Q: The target is a SEL1-like repeat protein from Helicobacter pylori.

Target sequence: MNGDRVKQDSKKAVALFEKACKLGYKEVCEMVTYKGLCELGHKEACEIFSLEVLCRLSDLKACAMSYDKKKP

Starting binder sequence: PSSLKFKSLKEAAEKVEEKIESISKSKLSNIEKIEDQALLMTYFIIQAKKLISKKKTKKLAKTFRKIYLEAIKNKSPKEFKKEFIKAMKKAVKD

Predicted starting complex, target first:
């Protein structure tokens, strides 16, 4: 089933980023979480993931927008 | 942790390109491929901050941002892959 293949392929990408997370790159840990939630159908997480990518690519407006969407 | 330390931007780009090729051959959806590539793009910027100047890293980040914005508009992981690899290779030559 597609779900098993998706999890396995996500595990390979996640494994690379788990090492970055262990080295103290907390923002990478959060990005992996939002990516996973997006793939499970949580559309708000898809928006947050995209904003987090842009934030790390020097888009300061995206940083602010992500922060606002993460507020309870 | 030693697998996250690269001697050069070229070494980092080669490793990232391997992962991009793996994503390209997978049965993931277009959206999932774009998300995985975006994660790798973020990872490459983290490595660039360690390996090249701030000025060159900012230039690369701006180029990457344009590539990513286009990818989420056209939903084409193949075009994203092409432009991402091209930008990494240009950064390595600089």
């Amino acid at each position: 089933m597609n779900g098993d293949r998706v999890k396995q392929d996500s595990k390979k990408a996640v494994a690379l980023f788990e090492k970055a997370c262990k080295l103290g790159y907390k923002e990478v840990c959060e990005m992996v979480t939002y990516k996973g939630l997006c793939e499970l159908g949580h559309k708000e997480a898809c928006e947050i993931f995209s904003l987090e990518v842009l934030c790390r690519l020097s888009d300061l407006k995206a940083c602010a927008m992500s922060y606002d969407k993460k507020k309870p | 942790p030693s697998s996250l330390k690269f001697k050069s931007l070229k070494e980092a780009a080669e490793k990232v390109e391997e992962k991009i090729e793996s994503i390209s051959k997978s049965k993931l959806s277009n959206i999932e491929k774009i998300e995985d590539q975006a994660l790798l793009m973020t990872y490459f910027i983290i490595q660039a901050k360690k390996l090249i100047s701030k000025k060159k890293t900012k230039k690369l980040a701006k180029t990457f941002r344009k590539i990513y914005l286009e990818a989420i508009k056209n939903k084409s992981p193949k075009e994203f892959k092409k432009e991402f690899i091209k930008a990494m290779k240009k950064a390595v030559k600089d």

All structures and outcomes here come from computational predictions of the interface, not from measurements.

Q: What does round 1, Lys27→Asp + Ala61→Ile, do to the binder?

A: The modelled interface deteriorates, so the starting design remains the template. Binder loop position 27 has no stable contact either way, and Ile61 in helix 3 meets the target's Leu57 as alanine did. The binder shifts, however, and its Glu35 and Arg65 lose contact with the target's Lys35 and Leu54, respectively. Either edit could be responsible.

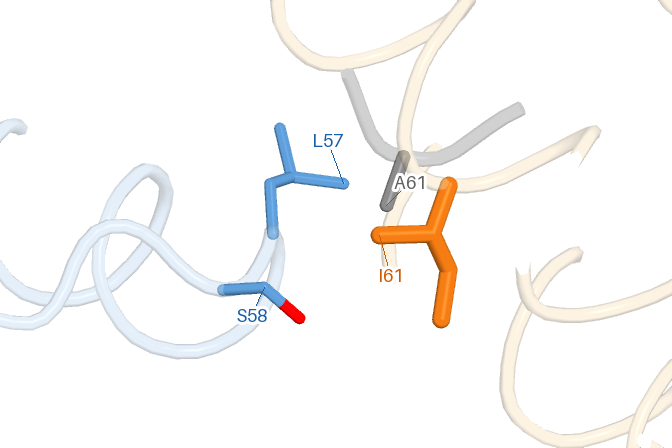
Ala61→Ile near the target's Leu57 and Ser58, with the old side chain gray, the new one orange and target residues blue. Only one of the repeated predictions is pictured each time, with dashes for its possible hydrogen bonds; the text goes by what most predictions agree on, which may be fewer bonds.

Q: Round 2 makes Glu35→Ala + Ala38→Asp in helix 2. What follows?

A: The pair is predicted to weaken binding greatly and is dropped. In the template, Glu35 lies against the target's Lys35 and Phe49, and Ala38 against its Phe49 and Val53. The variant cannot be placed reliably, so its contacts are unknown. Putting a charge against that nonpolar patch is a plausible cost, as is shortening Glu35.

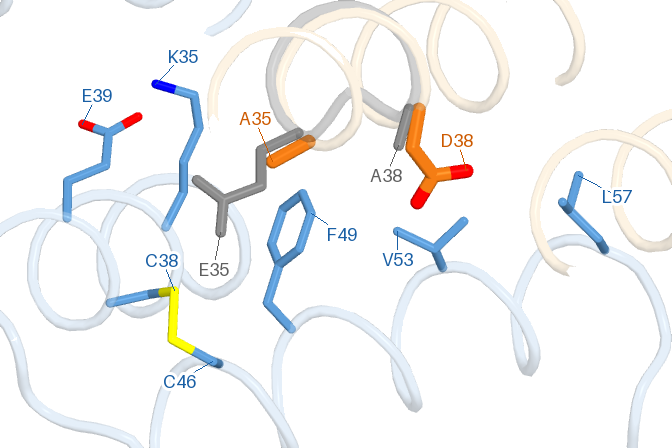
Glu35→Ala + Ala38→Asp laid onto the earlier pose, near the target's Lys35, Glu39, Phe49 and Val53.

Q: And round 3, Tyr43→Asp + Phe64→Leu?

A: The modelled interface is essentially unchanged, and the template stays. Tyr43 in helix 2 has no consistent partner, and aspartate only grazes the target's Tyr25. In helix 3, Leu64 preserves phenylalanine's contact with the target's Leu57, suggesting that an aromatic ring is optional there.

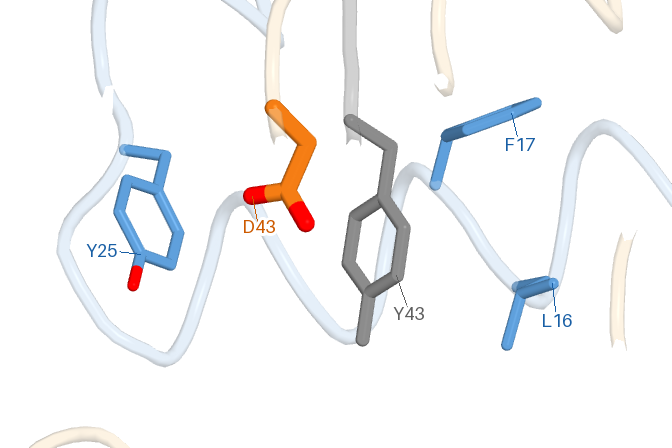
Tyr43→Asp with the target's Leu16, Phe17 and Tyr25.

Q: How does Tyr68→Phe + Leu69→Trp, in helix 3, fare in round 4?

A: Predicted binding weakens, and neither edit is kept. Phe68 still rests against the target's Ser50, Val53 and Leu54, but lacks the hydroxyl that hydrogen-bonded to Ser50. Trp69 reaches only the target's Leu54, as leucine did. The missing bond is a likely cause, though the added bulk may contribute.

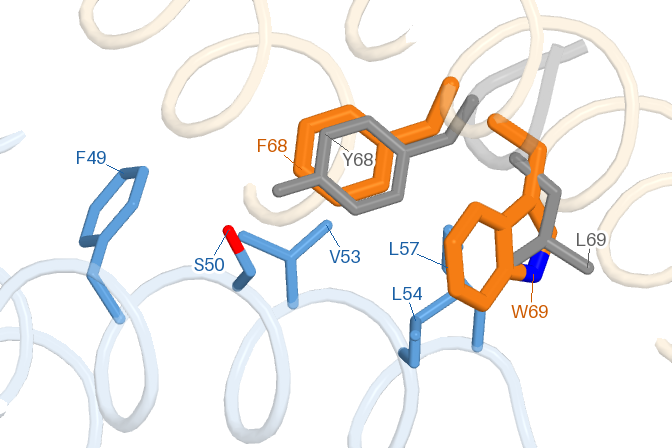
Tyr68→Phe + Leu69→Trp beside the target's Ser50, Val53 and Leu54.

Q: Round 5 brings Ser2→Pro + Lys19→Ala. What happens?

A: The modelled interface improves, and this becomes the template. Neither original residue had a stable contact. Now Pro2, in the binder's opening loop, brushes the target's Lys19, and Ala19 in helix 1 sits against the target's Ala13. Binder Ile23 also reaches that alanine, Leu40 meets the target's Phe17, and Ser22 hydrogen-bonds to the backbone of the target's Asp9. Removing a long, charged side chain may let helix 1 approach this lysine-rich stretch.

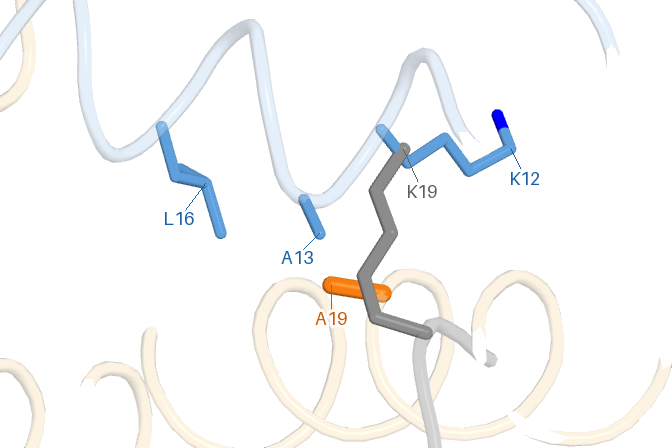
Lys19→Ala facing the target's Lys12, Ala13 and Leu16.

Q: What about Thr42→Val + Tyr43→Leu, in helix 2, for round 6?

A: Together they are predicted to strengthen binding greatly, and both enter the template. Val42 keeps threonine's contacts with the target's Met31 and Arg56 and adds Val53. Tyr43, which by now touches the target's Leu16 and Ala20, gives way to a leucine against Leu16, Phe17 and Val28. Both edits remove a hydroxyl from largely nonpolar surroundings, which probably outweighs the binder's Lys50 no longer resting on the target's Tyr25.

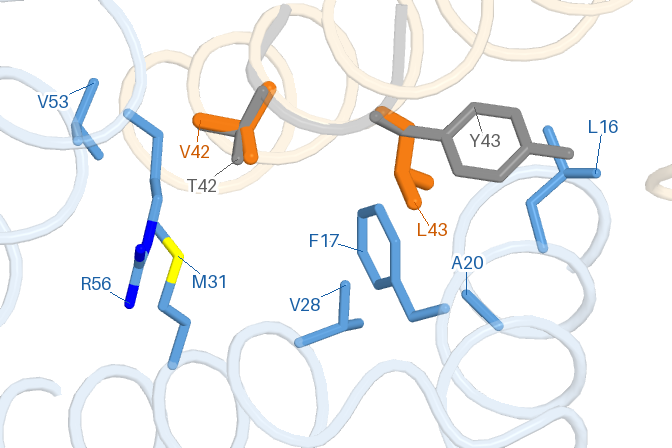
Thr42→Val + Tyr43→Leu among the target's Leu16, Phe17, Val28, Met31, Val53 and Arg56.

Q: Round 7 tries Glu35→Asp + Leu39→Arg in the same helix. The result?

A: The modelled interface deteriorates sharply, so the template stands. Asp35 gains a salt bridge to the target's Lys35. Arg39, however, puts a charge where leucine met the target's Phe17 and Met31, and extends to Phe49. Binder Glu32 and Asp36 also lose contact with the target's Glu39 and Phe17, respectively. Burying arginine plausibly costs more than the salt bridge returns.

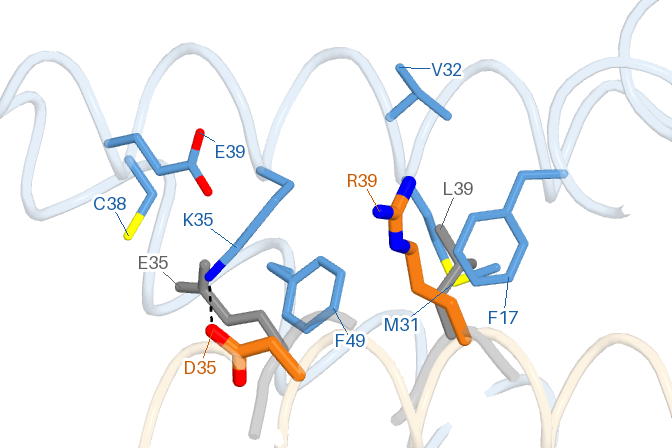
Leu39→Arg + Glu35→Asp near the target's Phe17, Met31, Lys35 and Phe49.

Q: Where does Leu4→Met + Leu43→Ile lead in round 8?

A: Predicted binding stays about level, and the edits are left out. Leu4 in the opening loop touches the target's Lys19, Ala20 and Leu23, whereas methionine only skims Tyr25. Ile43 retains the target's Phe17 and Val28 and trades Leu16 for Ala20, while binder Leu40 picks up Leu16. This nonpolar surface seems to tolerate some rearrangement.

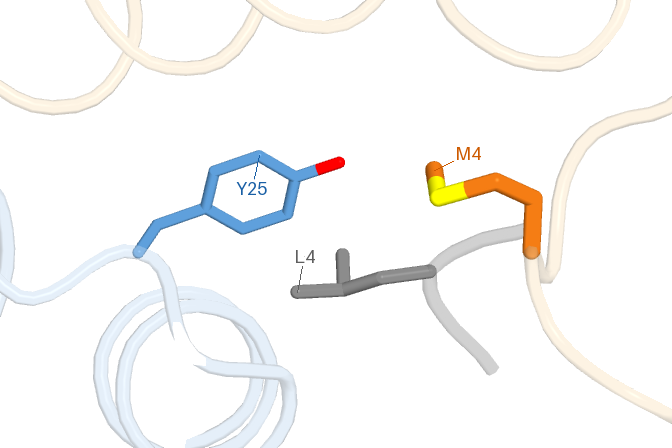
Leu4→Met near the target's Tyr25, with the old binder laid onto the new pose.

Q: In round 9, what comes of Leu39→Phe + Arg65→His?

A: A large predicted weakening of binding rules the pair out. Phe39 adds the target's Val28 and Val32 to Phe17 and Met31. His65 in helix 3 keeps arginine's contacts with the target's Leu54, Leu57 and Asp59, and hydrogen-bonds to Asp59. The only loss is between binder Ala19 and target Ala13. These contacts do not explain so large a drop, though a rigid ring may crowd position 39.

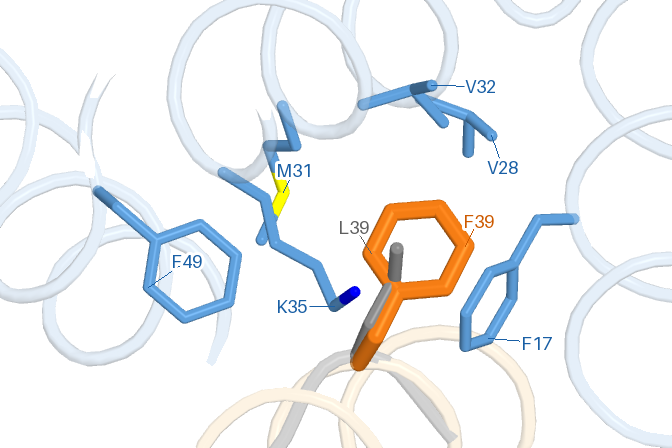
Leu39→Phe surrounded by the target's Phe17, Val28, Met31 and Val32.

Q: Round 10 is Ser3→Glu + Ala38→Met. How does it compare?

A: The modelled interface deteriorates heavily, and both edits are discarded. In the opening loop, Glu3 loses serine's contact with the target's Lys19. Met38 meets the same target Phe49 and Val53 as alanine, while binder Tyr68 gains a hydrogen bond to the backbone of the target's Ser50. Methionine is nonpolar, so if position 38 is responsible, the likely problem is room.

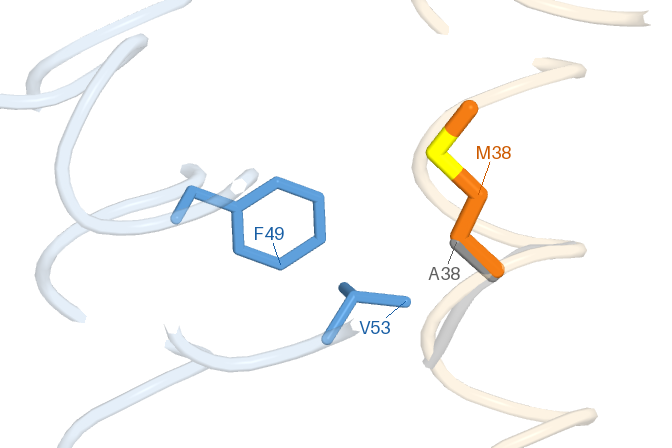
Ala38→Met against the target's Phe49 and Val53.

Q: What is the effect of Lys25→Leu + Ala61→Trp in round 11?

A: The modelled interface holds roughly steady, and the template is retained. Leu25 in helix 1 makes faint contact with the target's Asp9, where lysine had no regular partner. Trp61 adds the target's Ser58 to Leu57, while binder Arg65 loses the target's Leu54. Since tryptophan is tolerated, size alone at 61 is unlikely to explain round 1.

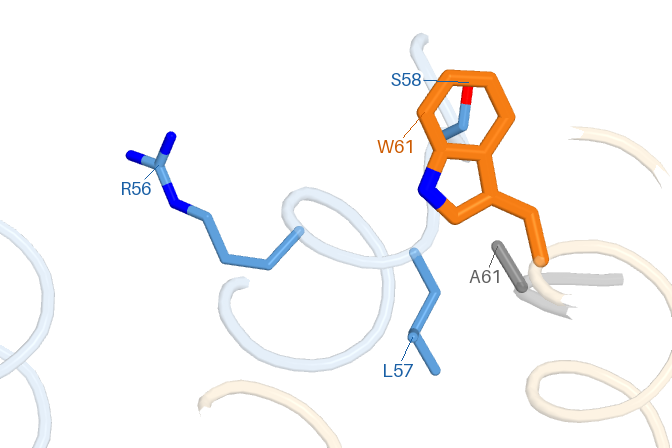
Ala61→Trp alongside the target's Arg56, Leu57 and Ser58.

Q: And Ile23→Val + Glu32→Ser, in round 12?

A: This pair is predicted to strengthen binding and is carried into the template. Glu32 in helix 2 sat close to the target's like-charged Glu39, and serine replaces that probable repulsion with a hydrogen bond. In helix 1, the smaller Val23 meets the target's Ser10 instead of Ala13. Binder Ser26 also reaches Ser10, and Ser22 gains a hydrogen bond to the backbone of the target's Lys12, although binder Glu18 loses its salt bridge to that lysine. Either edit may contribute.

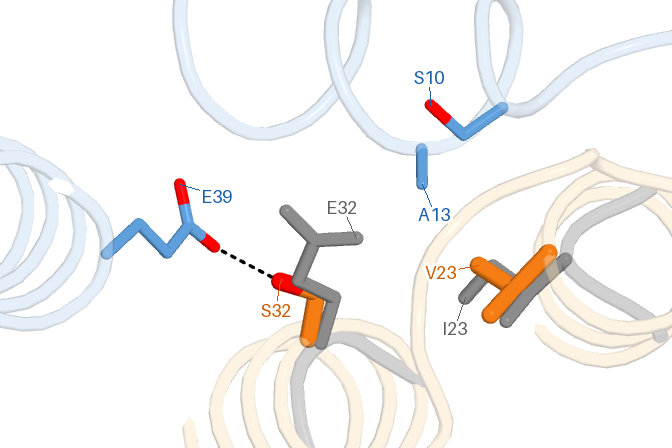
Ile23→Val + Glu32→Ser with the target's Ser10, Ala13 and Glu39.

Q: Round 13 changes helix 1 with Ser22→Thr + Lys25→Ser. What does that do?

A: The modelled interface deteriorates, leaving the template as it is. Thr22 still touches the target's Lys12 but lacks serine's hydrogen bonds to the backbone of Lys11 and Lys12. Position 25 has no lasting contact either way. Binder Lys15, Ala19 and Ser26 lose the target's Leu16, Lys12 and Ser10, respectively. Threonine's branching may spoil the local geometry.

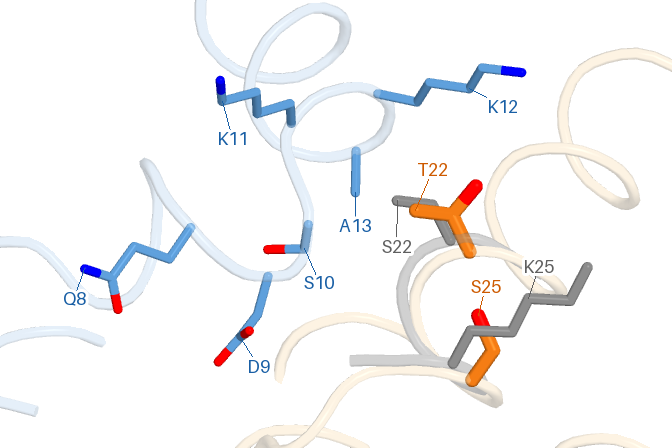
Ser22→Thr + Lys25→Ser beside the target's stretch from Gln8 to Ala13.

Q: How does round 14, Leu28→Ile + Ala38→Asp, turn out?

A: Binding is predicted to weaken severely, and the pair is set aside. Loop residue 28 loses its slight contact with the target's Ser10, and Asp38 presses a charge against the target's Phe49 and Val53. The binder moves, and its Lys15, Ala19 and Ser22 each lose a contact. Every replacement of Ala38 has accompanied a large decline, which implicates it, although none was made alone.

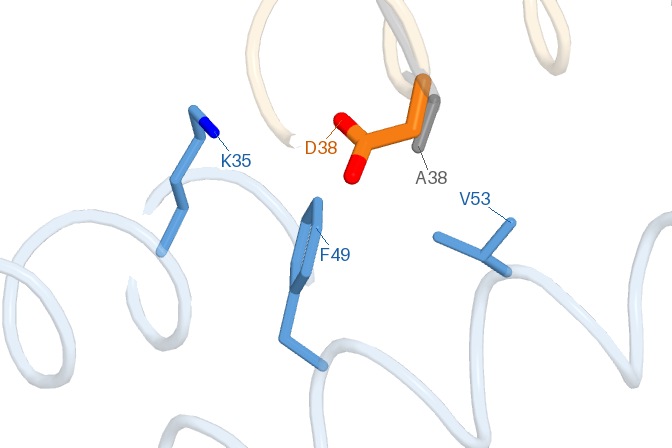
Ala38→Asp near the target's Lys35, Phe49 and Val53.

Q: What does Ala19→Arg + Leu40→Trp give in round 15?

A: Predicted binding weakens, so neither is adopted. Ala19 lay against the target's Lys12 and Ala13, and Leu40 in helix 2 against its Ala13 and Phe17. Neither replacement holds a contact. The binder shifts, its Asp36 settling against the target's Lys35 while Lys15 and Ser22 lose their contacts or backbone bonds. The larger side chains probably do not fit, echoing the gain when Lys19 was shortened.

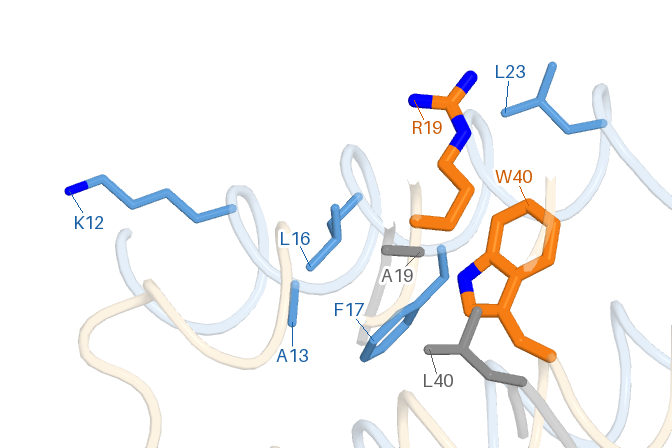
Leu40→Trp + Ala19→Arg near the target's Lys12, Ala13, Leu16 and Phe17.

Q: And round 16, Ser22→Asp + Ile45→Val?

A: The modelled interface shows little net change, and the template stays. Unlike threonine, Asp22 keeps both hydrogen bonds to the backbone of the target's Lys11 and Lys12. It also touches the target's Ser10, which binder Ser26 releases. In helix 2, Val45 only grazes the target's Arg56 and Leu57, where isoleucine rested on Leu57.

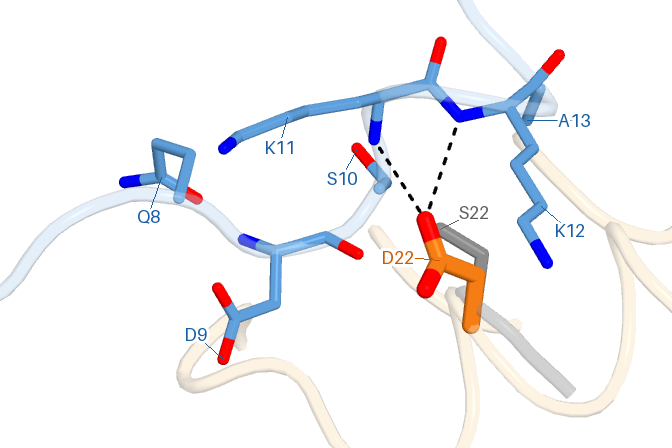
Ser22→Asp next to the target's Ser10, Lys11 and Lys12.

Q: Which design is best overall?

A: The round 12 template, predicted to bind far more strongly than the start, with a confidently modelled interface. It carries Ser2→Pro + Lys19→Ala + Ile23→Val + Glu32→Ser + Thr42→Val + Tyr43→Leu.

Final sequence: PPSLKFKSLKEAAEKVEEAIESVSKSKLSNISKIEDQALLMVLFIIQAKKLISKKKTKKLAKTFRKIYLEAIKNKSPKEFKKEFIKAMKKAVKD

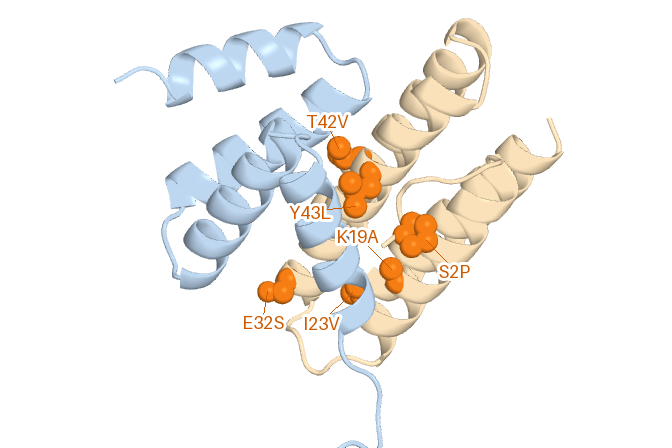
The final complex, with the target pale blue, the binder pale orange and side chains that differ from the start as orange spheres.

Q: What does this target want from a binder?

A: With the caveat that edits came in pairs, the predictions favor a compact, nonpolar face on helix 2. Ala38 sits against the target's Phe49 and Val53, while Leu39, Leu40, Val42 and leucine or isoleucine at 43 cover the surface around its Phe17 and Met31. Binder positions 41, 45, 61 and 64 gather around the target's Leu57, with some latitude in size. In helix 3, Tyr68 bonds to the target's Ser50, and Arg65 to the backbone of its Leu57 and Ser58.

Toward the edges, the predictions favor a small residue at binder position 19, serine or aspartate at 22 to bond with the target's backbone, and serine at 32 facing the target's Glu39. They disfavor charge or extra bulk at 38 and 39, large side chains at 19 and 40, threonine at 22, and losing the hydroxyl at 68.